A tryptophan on a helix, flanked by acidic residues and a loop bearing valine, proline and phenylalanine, marked this site on a DUF7661 domain-containing protein from Pseudomonas.

Target sequence: MMIYDVFGKLLGVRKAGEHWQVFRVDTGEGKHSRMHEVVIPDFVTEGEIAAWLDDIYHESARGPHREVKRLQ

Starting minibinder, 88 residues: SEEEVVRRAAEKLREALKEGEAALERVLEEMMENAGSARGFVRMLEEQYRRLKAAGERLQLRRLKDFVNRFLVRLEARGISNWRAGNQ

Predicted complex (target, then binder):
Amino acid sequence: MMIYDVFGKLLGVRKAGEHWQVFRVDTGEGKHSRMHEVVIPDFVTEGEIAAWLDDIYHESARGPHREVKRLQ
Amino acid sequence: SEEEVVRRAAEKLREALKEGEAALERVLEEMMENAGSARGFVRMLEEQYRRLKAAGERLQLRRLKDFVNRFLVRLEARGISNWRAGNQ
């Protein structure tokens, strides 16, 4: 599962079949729950996901968090 | 022509992005109806995303992404998921 730092929050993304699934990731334990308020269209490539999340959450940017970063 | 259809959709979308979310919803619903299939709708959506990205229209692209996210969330909450490619 890919992990993104979305302006200080951890989101997980994985491909299930041809569709993206998005998860809220708890710190340190690998616990996660499905996050239904984010739907990434199938045409978004793995390399584009960080930018996609950046645009959906840009109003949450604060302090030194200037962009969404892929952690793993 | 296919090029003409894409161009007309782009014009409607650009105007809707200026007007607000009610206009955006109507344009996306029209795109979905005109596409006649989930795959056709997703292709048109990708094409509009690509056009705005290539044009460097960063604010409009951000507004589109944000609204598309909420639109698709609402469709899935209603049990409408046939817009996903390869999932019937």

The binder's third helix lay against target F43, E48 and that tryptophan, W52. Its fourth helix reached from target D55 and H58 to E37 and V39, and its tail met target H19 and D42. All structures and binding outcomes here were computed, not measured.

The first round made the edit E76M in the binder's fourth helix, where the glutamate only grazed target V39. The prediction was that binding would weaken. The methionine did settle against V39, and binder V42 replaced L45 against target F43, but binder Y49 and K53 lost their polar links to target E48. Those losses may have outweighed the added packing, and the starting design remained the running best.

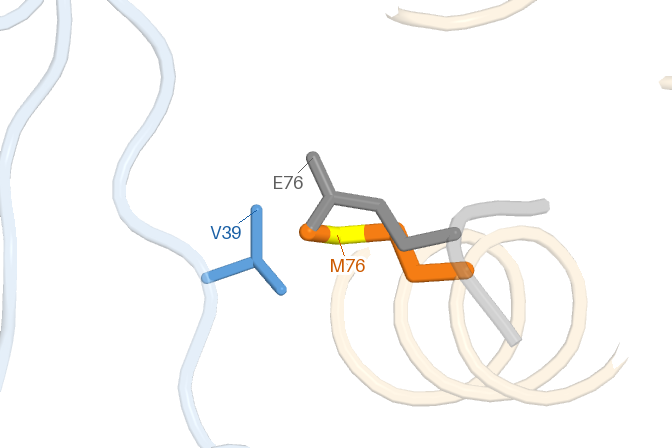
E76M beside target V39, with the old side chain in gray, the new one in orange and target residues in blue. Throughout, dashed lines are the polar contacts of just the one model drawn; the text counts only contacts that most of the models share.

Y49T replaced a third-helix tyrosine that lay against target F43 and W52 and hydrogen-bonded to E48. With this edit, predicted binding improved, and it was carried forward. The threonine only brushed F43, but binder V42 took over from L45 there, while binder V68 reached target W52 and binder L72 reached target P41. Removing the bulky ring probably let the helices seat more closely.

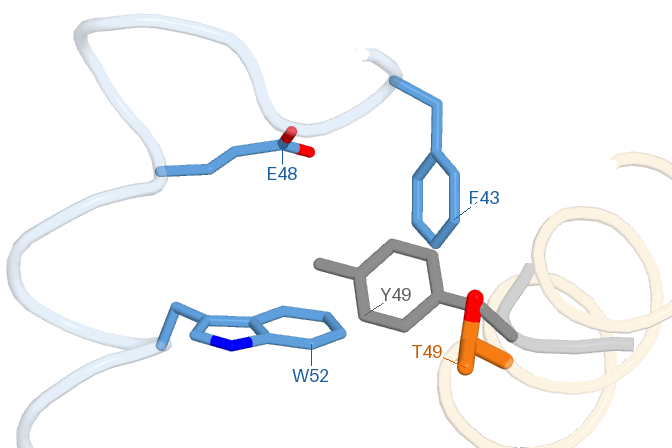
Y49T with target F43, E48 and W52.

L72Y changed a fourth-helix leucine that rested on target V39 and P41. The expected effect on affinity was strongly detrimental, and the edit was dropped. The binder could no longer be placed reliably, so there were no contacts to interpret, though the tyrosine may have been too large for this patch.

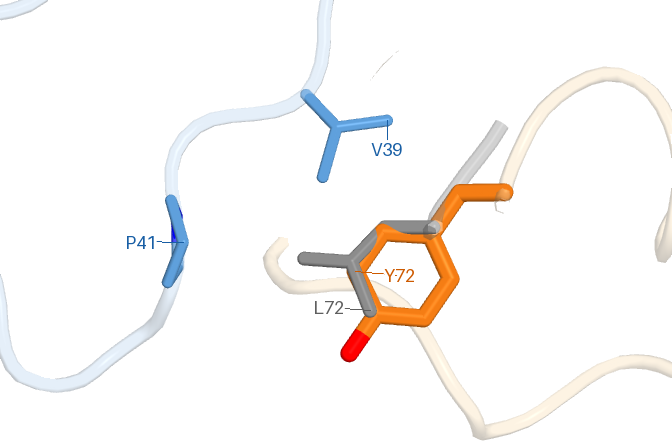
L72Y with target V39 and P41.

V68T put a hydroxyl in place of a methyl on the fourth-helix valine touching target W52. For modelled binding, this was highly detrimental, and the valine stayed. The threonine kept no consistent hold on the target, binder L72 and W83 left target P41, and binder V73 left target V38. In this version of the binder, the valine apparently helped steady the neighbouring packing.

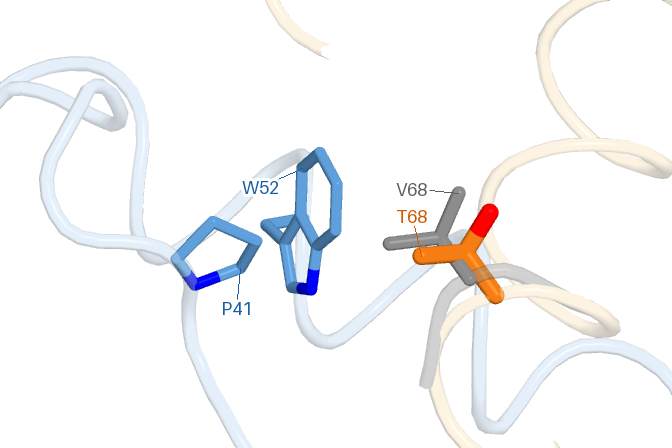
V68T with target P41 and W52.

R62T shortened a fourth-helix arginine that lay along target D55 and H58 and formed a salt bridge with D55. Once it was applied, the binder's grip was predicted to weaken greatly, so the arginine was kept. No dependable bound arrangement emerged. Threonine presumably lacked both the reach and the charge to engage this acidic part of the target helix.

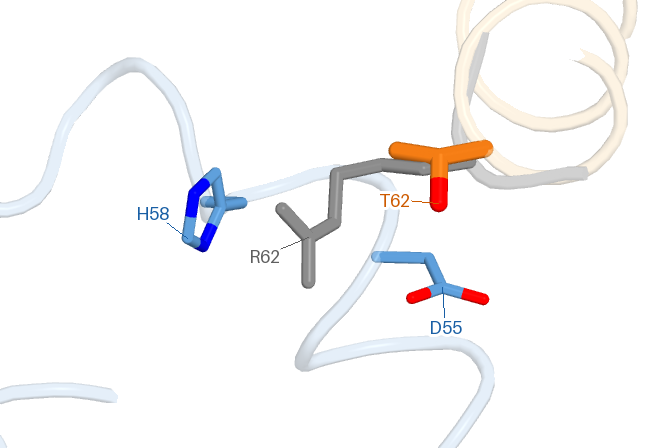
R62T with target D55 and H58.

A85L enlarged a tail alanine whose backbone hydrogen-bonded to target D42. With the leucine, computed binding weakened, and the edit was set aside. The new residue found no stable partner, binder R84 lost its salt bridge to D42, and binder L72 and W83 came off target P41. The larger side chain likely shifted the tail out of position.

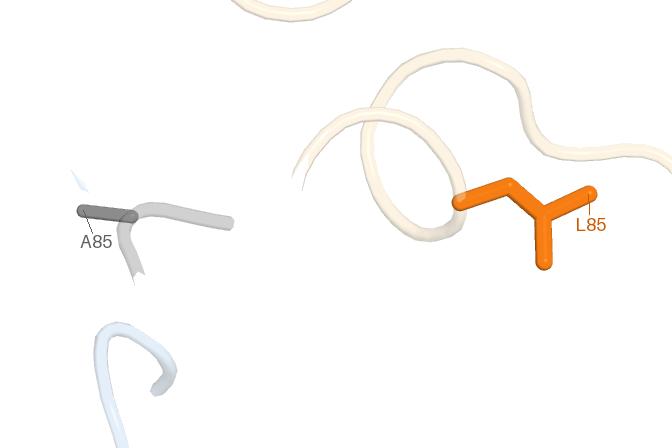
A85L, with the old binder laid onto the new pose.

D66V replaced a fourth-helix aspartate that only skimmed target I56. The predicted effect on affinity was beneficial, and the edit joined Y49T in the running best. The valine nestled against I56, and binder L45 returned to target F43, although binder V68 eased away from target W52. A hydrophobic neighbour probably suited the isoleucine better, and removing a negative charge near target D55 may also have helped.

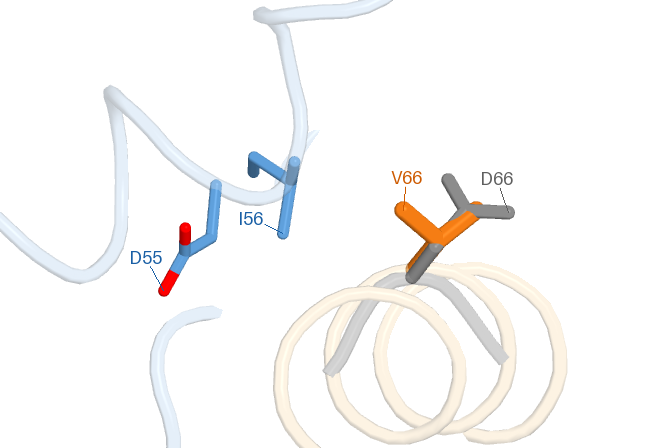
D66V with target D55 and I56.

V68T was then tried on the new running best, where the binder's valine made only glancing contact with target P41 and W52. For predicted binding, it was beneficial this time, and it was kept. The threonine sat against W52 and binder K53 bridged to target E48, while binder L45, V73 and W83 gave up contacts with target F43, V38 and P41, respectively. Only D66V distinguished this round from the earlier attempt, so that edit may have repositioned the helix enough to suit threonine.

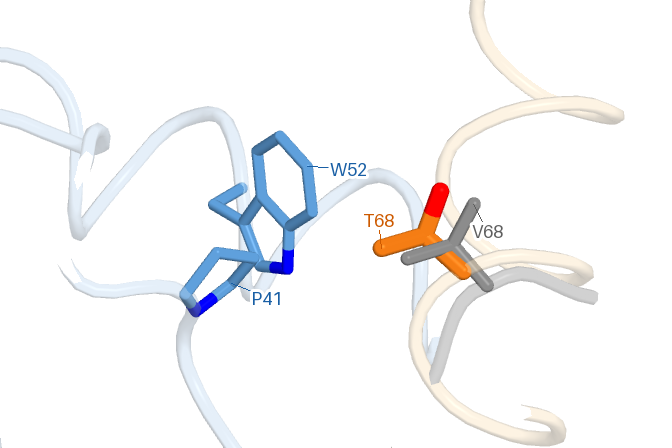
V68T with target P41 and W52.

E25D shortened a glutamate in the binder's second helix that had no lasting contact with the target. Binding was expected to persist essentially unchanged, and the edit was not adopted. The aspartate made no regular contact either, as might be expected of a conservative swap outside the interface.

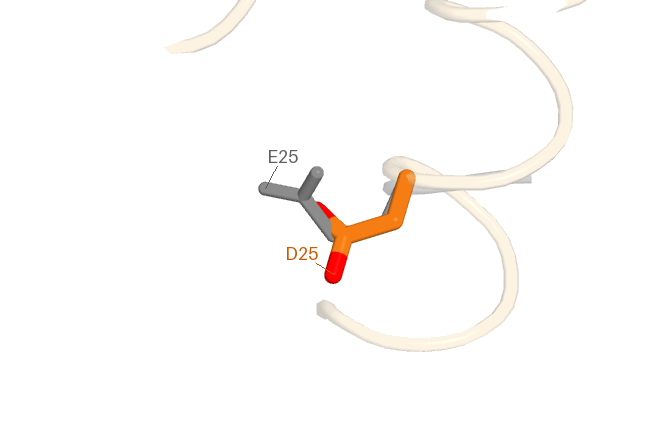
E25D on the binder.

S81E added a charge in the binder's tail, where the serine had no regular partner on the target. With it, modelled binding held about steady, and the running best stayed as it was. The glutamate also went unpartnered, which probably explained the indifference.

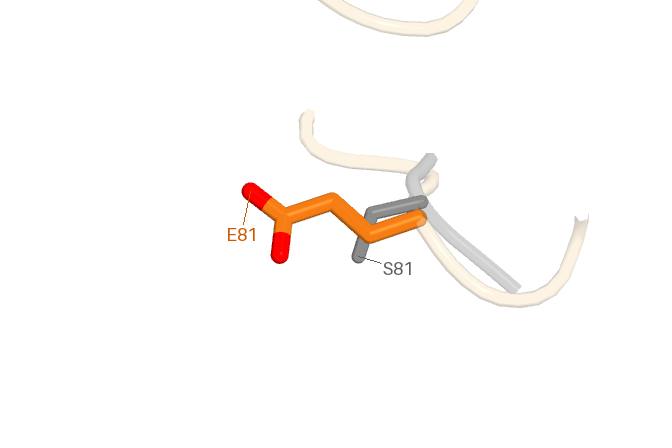
S81E on the binder.

R58M replaced a fourth-helix arginine that formed a salt bridge with target D55. Its computed effect on affinity was detrimental, and the arginine was retained. The methionine made no sustained contact, and binder K53, T68 and L72 parted from target E48, W52 and P41, respectively. The charge pair seemed to help hold the wider interface in register.

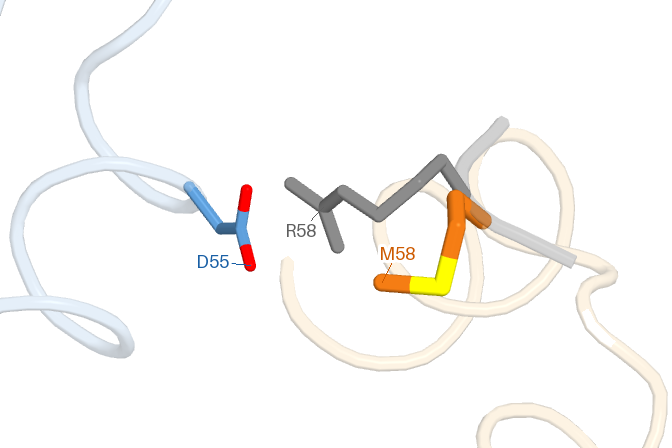
R58M with target D55.

L72F put an aromatic ring where the binder's leucine touched target V39 and P41. For binding to the target, the edit was predicted to be severely detrimental, and it was discarded. The phenylalanine kept V39 but not P41. Binder K53 lost target E48, binder T68 lost target W52, and binder L45 replaced V42 on target F43, suggesting that the ring had pushed the helices out of their seat.

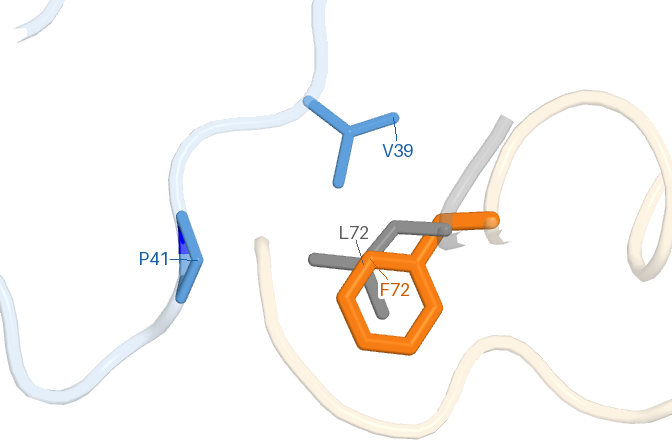
L72F with target V39 and P41.

L72W exchanged the same leucine, still on target V39 and P41, for tryptophan. When it was applied, modelled binding fell sharply, and leucine again stayed. The tryptophan likewise touched V39 without P41, and binder T68 left target W52. Binder V73 came off V39, binder R84 moved there from target H19, and binder L45 gained target F43. Together with the tyrosine and phenylalanine results, this pointed to a space poorly shaped for aromatic rings.

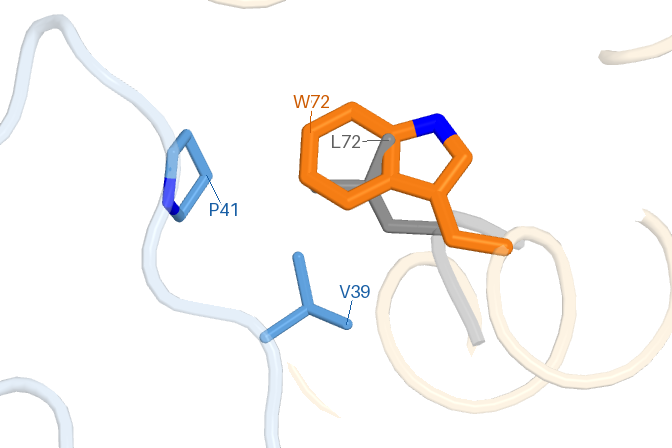
L72W with target V39 and P41.

N69L replaced a fourth-helix asparagine that hydrogen-bonded to the backbone of target E37 and V39 and leaned on target I56. With leucine, predicted binding weakened greatly, and the edit was rejected. The binder's position on the target became uncertain. Leucine is similar in size but its side chain cannot hydrogen-bond, so it probably left the target's backbone groups unsatisfied.

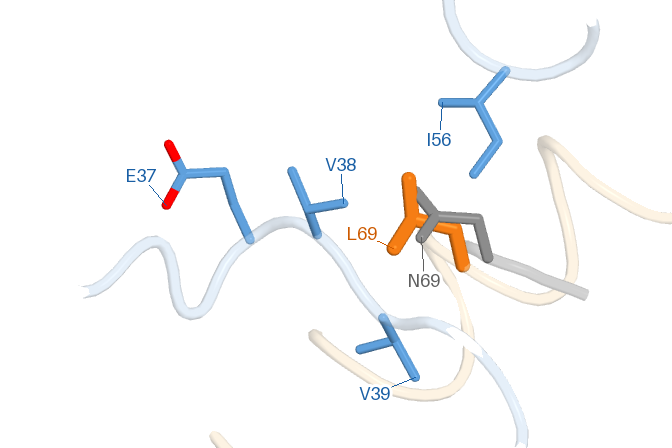
N69L with target E37, V38, V39 and I56.

G86Y placed a large side chain at a tail glycine that lightly touched target E18. The effect on affinity was expected to be detrimental, so glycine remained. The tyrosine found no persistent contact, and binder K53, T68 and L72 lost target E48, W52 and P41, respectively. The tail may have needed glycine's flexibility, but the contacts did not explain these distant losses.

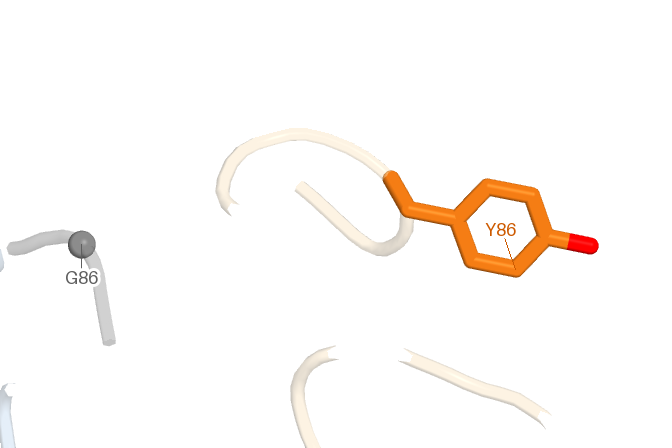
G86Y, with the old binder laid onto the new pose.

V66K changed the binder valine introduced earlier, which by now only brushed target D55 and I56. For predicted binding, the edit was roughly neutral, and valine was kept. The lysine lay against I56 and formed a salt bridge with target E59. Its hydrocarbon stem probably stood in for valine, while the new charge pair may have only repaid the cost of ordering a flexible side chain.

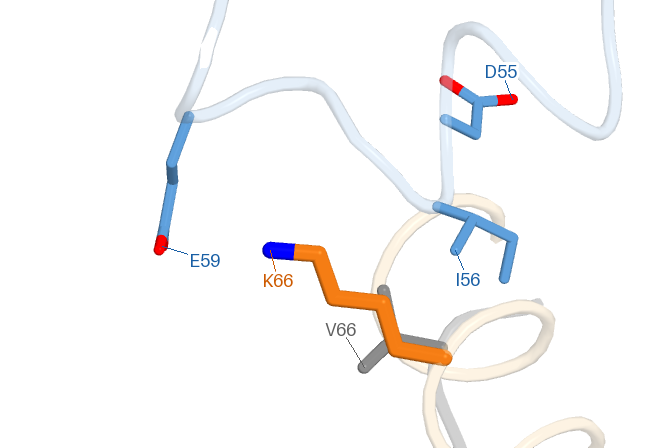
V66K with target D55, I56 and E59.

The best design overall carried Y49T, D66V and V68T. It was predicted to bind far better than the starting design, and its interface was modelled with confidence.

Final sequence: SEEEVVRRAAEKLREALKEGEAALERVLEEMMENAGSARGFVRMLEEQTRRLKAAGERLQLRRLKVFTNRFLVRLEARGISNWRAGNQ

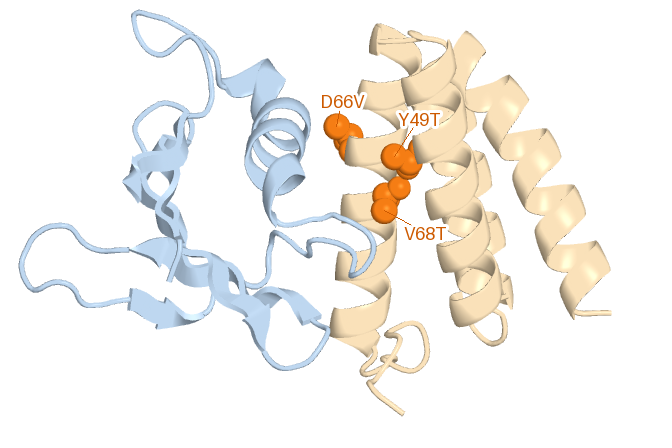
The whole final complex, with the target in pale blue, the binder in pale orange and the side chains that differ from the start as orange spheres.

The predictions favored a binder anchored by its fourth helix, with asparagine at 69 to hydrogen-bond to the backbone of target E37 and V39, leucine at 72 to cover target V39 and P41, and arginines at 58 and 62 to pair with target D55. At binder position 49, beside target F43, they preferred compact threonine to tyrosine. At binder position 66, valine or lysine suited target I56 better than aspartate, and threonine at 68 was favored against target W52 only once D66V was present. They also preferred small residues at binder positions 85 and 86, where the tail met target D42 and E18. The changes to avoid in the binder were aromatic rings at 72, loss of the amide at 69 or of either arginine, methionine at 76, and bulk at those small tail positions.